# Substitutions in a nanobody directed at a Bacillus DUF2247 protein

## The starting design

The starting design was a 116-residue nanobody modelled against a DUF2247 family protein from the Bacillus subtilis group.

Target sequence: MKITFKTFRAHYVNYDWKTLYVGLKQGWINKMEVMNYAVEYLVDHPNVQQEKILELAWGDKDNIEETILNIIRVEIYSFYAVEKRKWRYVILLEIKLKYTDHV

Starting nanobody: QVQLQESGGGLVQAGGSLRLSCAASGNISIIALMGWYRQAPGKEREFVAGISLSSAKYADSVKGRFTISRDNAKNTVYLQMNSLKPEDTAVYYCAALTRYPGDRYWGQGTQVTVSS

Co-folded model of the target and the binder:
């Protein structure tokens, strides 16, 4: 079962850089998903000229956690618990859908 | 289902210039970003330059010397390389980043050799 920012969108749950960071720290997503989100973000925000977002999209560096934190610019403790609950909620929804007969 | 064709590599003396081209074909509507990576012998592949609709990004090692540009009518990206150094010697790969699953598409590579 693979849960991405598109999965959150399908359930109408907000997904941003904080959500991405928590998913990465918990091991629910990897570097490839960070790169995918960065590309989607740039498409959806064509006027954004943030070098750090482009850096993530191209996968240039390995210190992606630090780069994401530089985009967020707020303390981890202010969002971590909330974003983790959002992840748990979406994970449970996907588990329920996977076990539901849709015939 | 994106194909990338590089051209313009070759041998050049230090201080010289080359222009690389990368033409995209196939399902080009899914391409979000195009750019260049390079790989020198015995080294990891590294980012060189990339372009979106609104902006370009350069690796620090090439900033001020290389310029990336795009011709949307031809679906082609160019890398103008000026003030070339022996350290720029590498195989240069065109890359396309897409919205769909995050796979990167690669060209075959073109050799750039800068002699001292």
């Amino acid at each position: 079962m693979k849960i991405t920012f598109k999965t959150f969108r399908a359930h109408y749950v907000n997904y941003d850089w904080k959500t991405l960071y928590v998913g990465l720290k918990q091991g629910w997503i990897n570097k490839m998903e960070v790169m995918n989100y960065a590309v989607e973000y740039l498409v959806d925000h064509p006027n954004v000229q943030q070098e750090k977002i482009l850096e993530l999209a191209w996968g240039d560096k390995d210190n992606i956690e630090e780069t994401i934190l530089n985009i967020i610019r707020v303390e981890i403790y202010s969002f971590y618990a909330v974003e983790k609950r959002k992840w748990r909620y979406v994970i449970l929804l996907e588990i329920k859908l996977k076990y539901t007969d849709h015939v | 289902q994106v194909q990338l064709q590089e051209s313009g590599g070759g041998l050049v003396q230090a201080g010289g210039s080359l222009r690389l081209s990368c033409a995209a074909s196939g399902n080009i509507s899914i391409i979000a970003l195009m750019g260049w990576y390079r790989q020198a012998p015995g080294k990891e592949r590294e980012f060189v330059a990339g372009i979106s609709l609104s902006s370009a990004k350069y690796a620090d090692s090439v900033k001020g010397r290389f310029t990336i540009s795009r011709d949307n009518a031809k679906n082609t990206v160019y890398l103008q390389m000026n003030s070339l150094k022996p350290e720029d010697t590498a195989v240069y790969y065109c890359a396309a980043l897409t919205r769909y699953p995050g796979d990167r598409y690669w060209g075959q590579g073109t050799q750039v050799t800068v002699s001292s």

Residues are numbered sequentially along each chain, not by an antibody scheme. All structures and binding outcomes here were computed, and none was measured.

The nanobody sat against a largely helical surface. Its L33 in CDR1, framework residues Y37 and F47, and L97 in CDR3 gathered around target W58. On one flank, binder K57 and K63 formed salt bridges with target E51. On the other, binder R99 paired with target E40 and D44. This design was the first baseline, and each substitution was made in the baseline of the time.

## A32L

Binder A32, in CDR1, lightly touched target V39 and V43. The verdict on A32L was weaker predicted binding. No reliable pose emerged, so its contacts could not be read. Leucine suits valine neighbors chemically, but there may have been too little room for it.

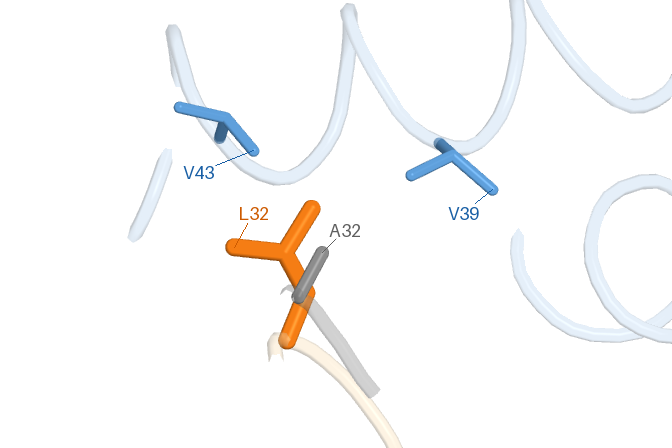
Close-up of A32L with target V39 and V43, showing the old side chain in gray, the new one in orange and target residues in blue. Each close-up shows one of several predicted models, with close polar atoms joined by dashes; a bond that most other predictions lack is treated as absent in the text.

## G102S

Binder G102, in CDR3, grazed target M32 and N36. When G102S was introduced, the predicted complex was tighter, and the variant became the baseline. The serine lightly touched target K6 and N36, while binder R99 gained packing against target E40. Serine restricts the backbone more than glycine does and may have steadied the loop.

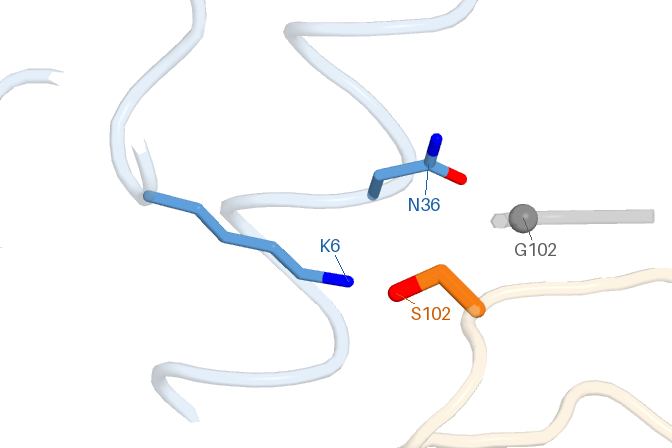
Close-up of G102S with target K6 and N36.

## L53Y

Binder L53, in CDR2, had no consistent contact with the target. The L53Y variant's predicted binding paralleled the baseline's, and it was not retained. The tyrosine reached P46 in a target loop. Aromatic rings often pack well against proline, but this peripheral contact apparently added little.

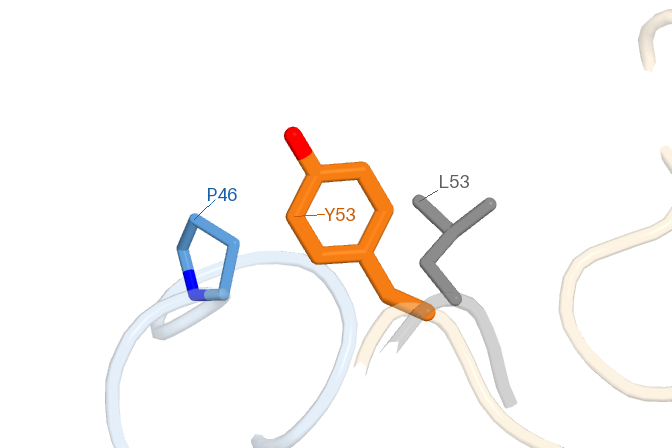
Close-up of L53Y with target P46.

## L97Y

Binder L97, in CDR3, packed against target V39 and W58. Relative to the baseline, L97Y greatly weakened the predicted association. The variant could not be placed with confidence. A rigid ring probably exceeded the space that leucine had filled between these helical residues.

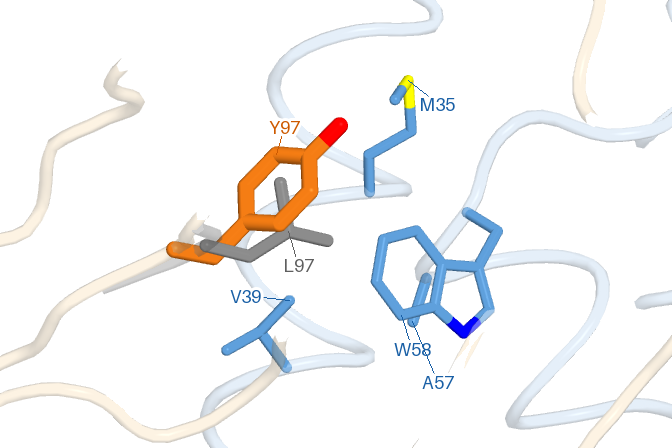
Close-up of L97Y laid onto the earlier design's pose, with target M35, V39, A57 and W58.

## K57D

Binder K57, in CDR2, lay against target E51, L54 and E55 and formed salt bridges with target E51 and D60. For K57D, predicted binding came out about the same, and the baseline stood.

The aspartate packed on target E51, despite bringing its negative charge near E51 and E55. Binder Y37 moved its hydrogen bond from the backbone of target W58 to target D60, and binder L33 gained target L54. Binder L97 lost target V39, and binder D60 lost its salt bridge to target K61. Either the lysine's charge mattered little or the rearrangement compensated for its loss.

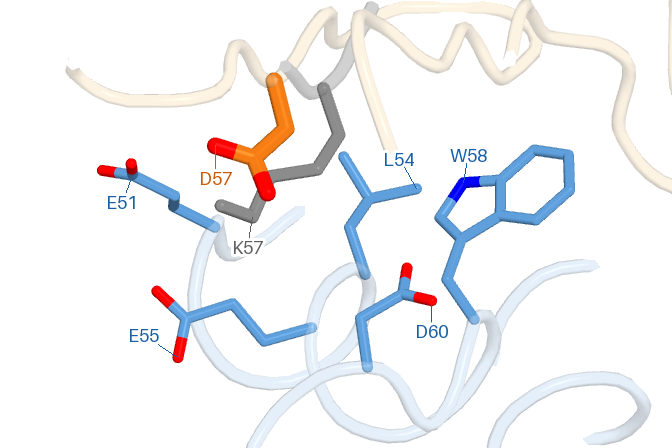
Close-up of K57D with target E51, L54, E55, W58 and D60.

## L97F

L97F replaced the binder leucine lying against target V39 and W58 with phenylalanine. With this substitution, the predicted complex was much weaker. Again no dependable pose was found. Since phenylalanine lacks tyrosine's hydroxyl, the ring itself was the likely obstacle in both designs.

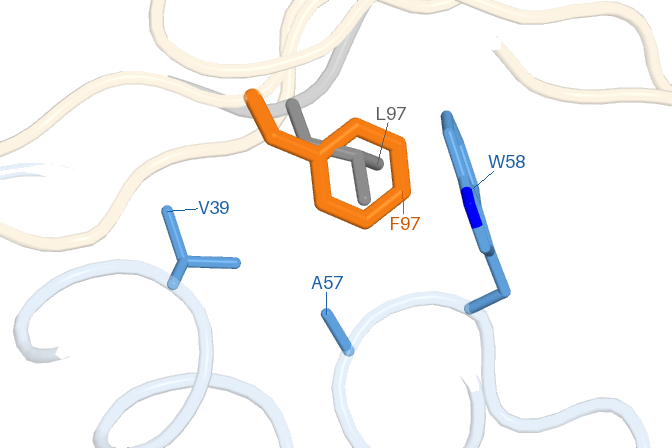
Close-up of L97F with target V39, A57 and W58.

## L97N

L97N put a polar side chain of roughly leucine's size at the same contact with target V39 and W58. Its predicted binding matched the baseline's, and leucine was kept.

The asparagine still packed on W58 and hydrogen-bonded to the backbone of target A57, but no longer packed on V39. The pose shifted, bringing binder L33 onto target L54 and A57 and taking binder F47 off target D60. Size may have mattered more here than hydrophobicity, with the hydrogen bond offsetting lost packing.

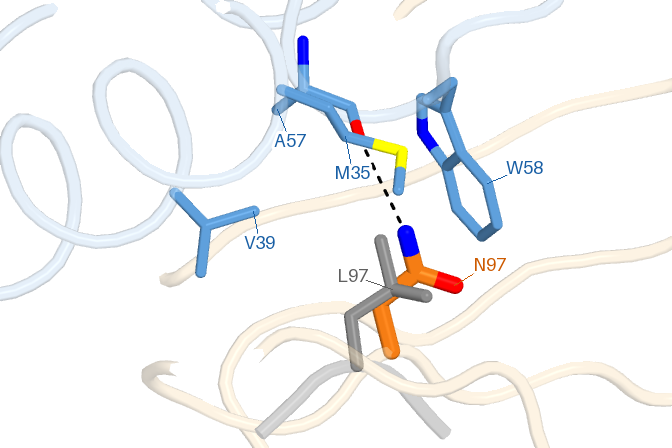
Close-up of L97N with target M35, V39, A57 and W58.

## G35A

Binder G35, in CDR1, made only slight contact with target W58. Compared with the baseline, G35A sharply weakened the modelled association. No confident placement was obtained. The glycine probably left room for the tryptophan, room that even a methyl group would intrude on.

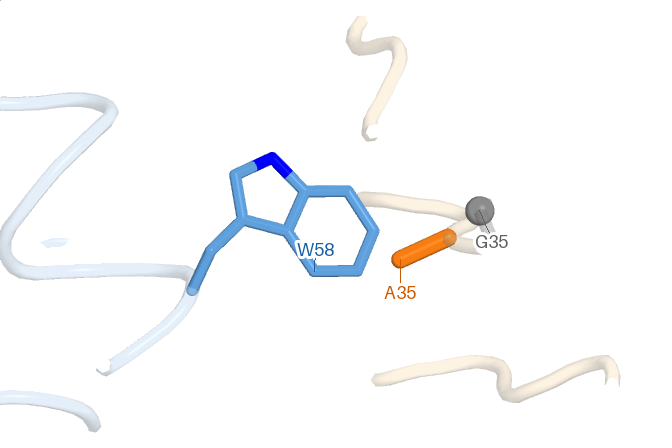
Close-up of G35A laid onto the earlier design's pose, with target W58.

## I51S

Binder I51, in CDR2, only brushed target W58. The I51S variant was predicted to bind better, and it became the baseline, carrying G102S with it. The serine's contact with W58 was just as faint, although binder L33 gained packing on target L54. The contacts do not clearly explain the gain; a smaller residue may have let its neighbors settle differently.

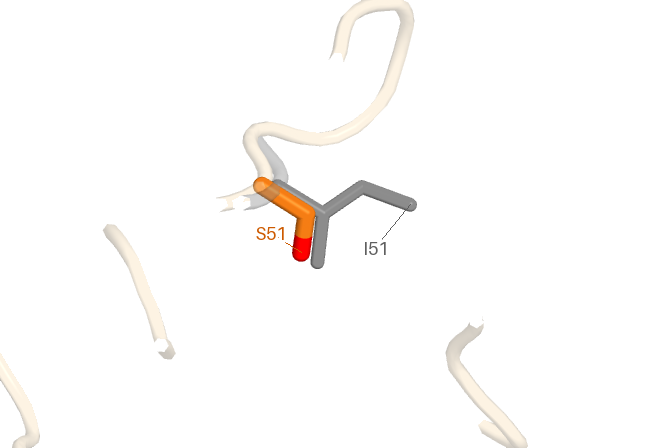
Close-up of I51S, with no target residue close enough to be drawn.

## L97R

L97R placed a long, charged side chain where binder L97 met target V39 and W58. On its introduction, the computed complex was weaker.

The arginine kept both contacts, reached target M35, and hydrogen-bonded to target N36 and the A57 backbone. Elsewhere, binder Y37 traded its bond to the target W58 backbone for one to target D60, which lost its contacts with binder F47 and K57. Flexibility probably let arginine fit where rings could not, but partly burying its charge may have cost more than the new bonds returned.

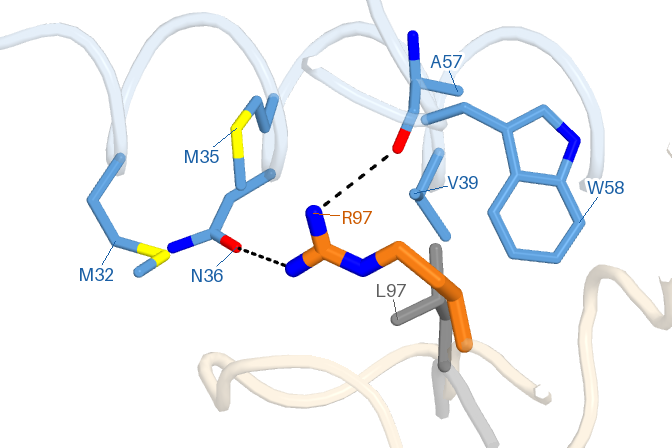
Close-up of L97R with target M32, M35, N36, V39, A57 and W58.

## A56T

Binder A56, in CDR2, had no lasting target contact. In predicted binding, A56T ran level with the baseline and was not adopted. The threonine grazed target L54, and binder S54 and S55 gained hydrogen bonds to target Q49, while binder L33 lost target L54. These small changes may have cancelled out.

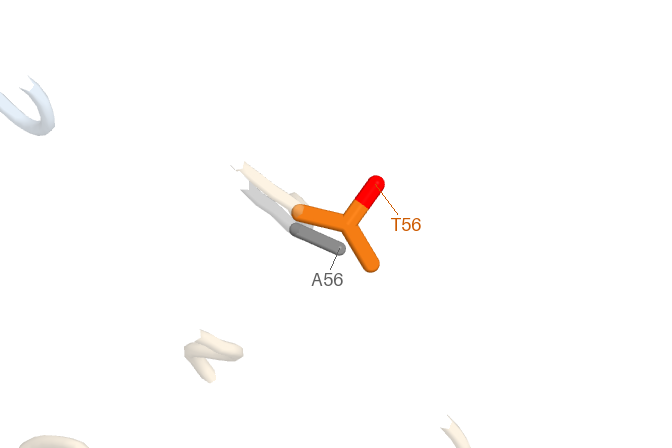
Close-up of A56T, with no target residue close enough to be drawn.

## S54P

Binder S54, in CDR2, hydrogen-bonded to target Q50. Relative to the baseline, S54P left the predicted association essentially unaltered, and serine stayed. Proline gave up the bond and just touched target P46, and binder L33 lost target L54. The bond was probably worth little, as is common where water can replace a polar partner.

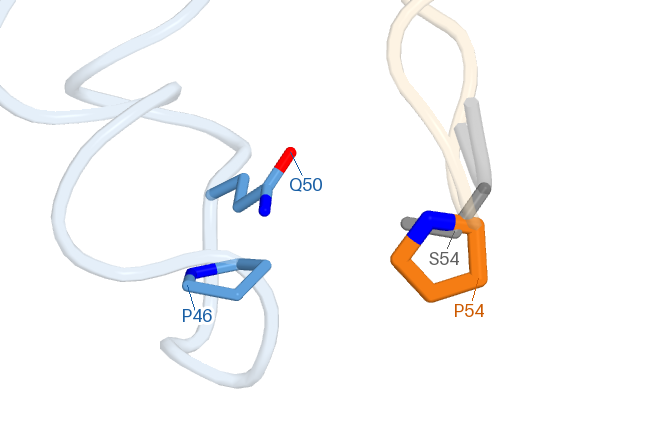
Close-up of S54P with target P46 and Q50.

## L33T

Binder L33 packed against target L54 and W58. The L33T variant was expected to bind about as well as the baseline, which remained in place.

The threonine packed on target L42 and W58, and binder A95 also reached W58. Binder K57 lost its salt bridges to target E51 and D60 and came near the like charge of target K61. Preserved packing around the tryptophan may explain why these losses were tolerated.

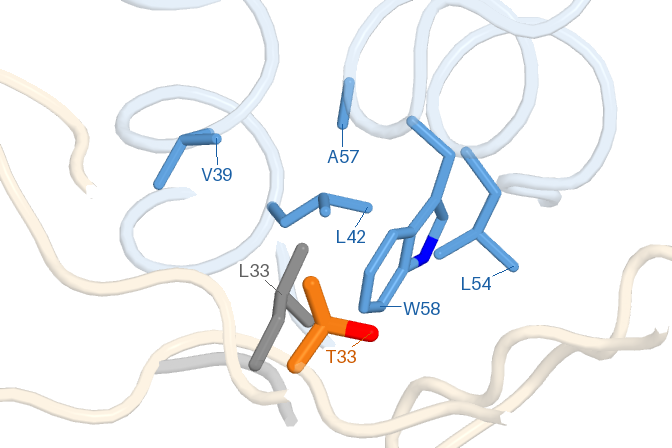
Close-up of L33T with target V39, L42, L54, A57 and W58.

## S54T

S54T added a methyl group to the binder serine that bonded to target Q50. The modelled complex was no different in strength, and the substitution was dropped. Threonine bonded to target Q49 instead. Together with the proline result, this suggested a permissive position with no essential partner.

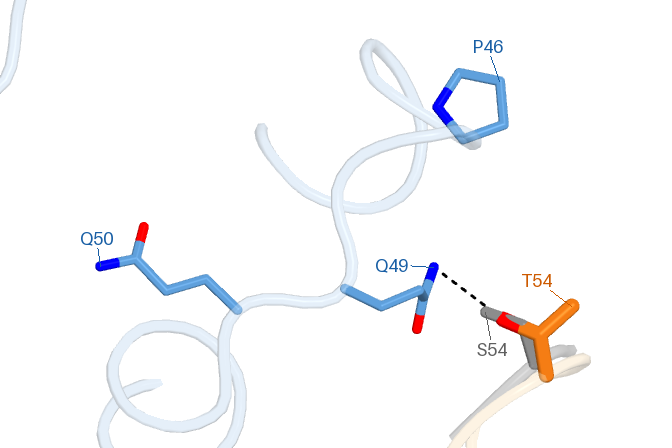
Close-up of S54T with target P46, Q49 and Q50.

## K57G

In this baseline, binder K57 formed salt bridges with target E51, E55 and D60 and packed on target L54 and E55. The K57G variant's predicted binding fell short of the baseline's.

Glycine only skimmed target E51 and L54, and binder R99 lost its packing on target E40. Because aspartate had been tolerated earlier, lost side-chain packing or a looser backbone was a likelier cause than lost positive charge.

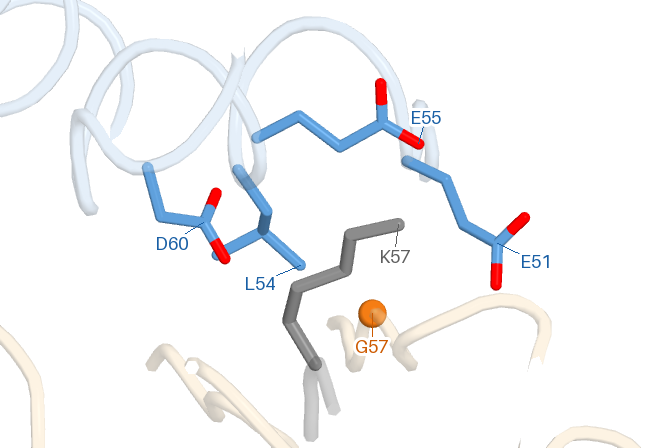
Close-up of K57G with target E51, L54, E55 and D60.

## K57Y

K57Y exchanged the same binder lysine, with its salt bridges and its packing on target L54 and E55, for a neutral aromatic residue. Relative to the baseline, it strengthened the predicted association and was carried forward alongside I51S and G102S.

The tyrosine packed on target E51, L54, E55 and D60 and hydrogen-bonded to D60. Its ring probably covered the leucine and the glutamates' aliphatic stems, while its hydroxyl supplied a partner for the aspartate. Broad contact apparently served this acidic patch better than opposite charge did.

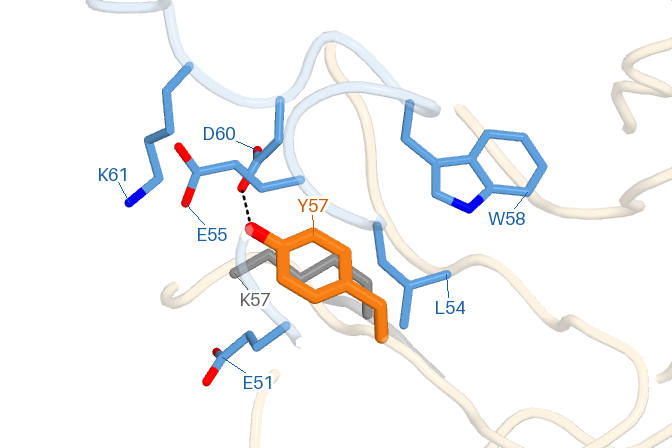
Close-up of K57Y with target E51, L54, E55, W58, D60 and K61.

## L97R with Y57 present

In the new baseline, binder L97 still lay against target V39 and W58. Here the outcome of L97R was weaker predicted binding, and leucine remained. Arginine again kept those contacts and bonded to target N36 and the A57 backbone, while binder R104 lost target M35. The recurrence pointed to a cost of arginine itself at this largely nonpolar site.

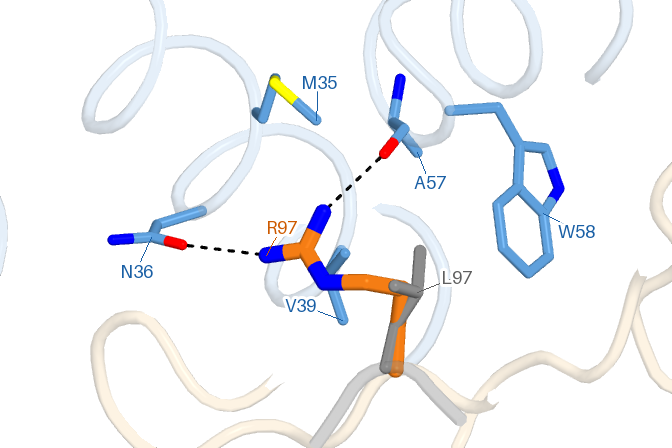
Close-up of L97R with target M35, N36, V39, A57 and W58.

## R99I

Binder R99, in CDR3, formed salt bridges with target E40 and D44 and packed on target V43. With R99I introduced, the predicted complex was about as tight, and arginine was kept. Isoleucine packed on target V39, E40 and V43, so added nonpolar contact along the helix plausibly made up for the salt bridges.

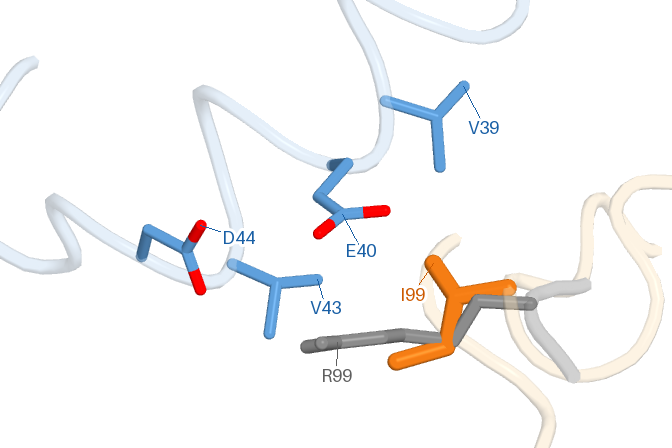
Close-up of R99I with target V39, E40, V43 and D44.

## The resulting design

The best design overall was I51S/K57Y/G102S. It was predicted to bind far better than the starting nanobody, although its modelled interface was only moderately confident.

Final nanobody: QVQLQESGGGLVQAGGSLRLSCAASGNISIIALMGWYRQAPGKEREFVAGSSLSSAYYADSVKGRFTISRDNAKNTVYLQMNSLKPEDTAVYYCAALTRYPSDRYWGQGTQVTVSS

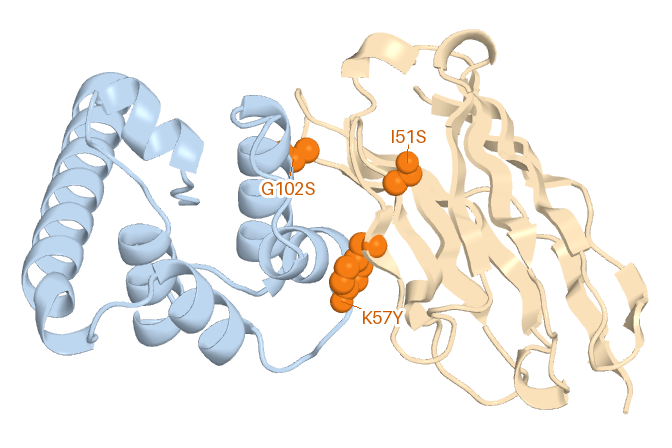
The whole final complex, with the target in pale blue, the binder in pale orange and the side chains that differ from the start as orange spheres.

## What the target asks of a binder

The predictions favored a close fit around target W58, made by binder L33, Y37, F47 and L97, with glycine at binder position 35. Position 97 suited a medium-sized side chain, either leucine or asparagine, and position 33 accepted threonine.

On one flank, they favored tyrosine at binder position 57, spanning target E51, L54, E55 and D60, with binder K63 paired to E51. On the other, binder position 99 could meet the helix bearing target E40 and V43 with either arginine or isoleucine. Serine was preferred to the original residues at binder positions 51 and 102, for less certain reasons, while the substitutions at 53, 54 and 56 made little difference.

The binder changes to avoid, by these predictions, were added bulk at positions 32 and 35, an aromatic ring or arginine at 97, and removal of the side chain at 57.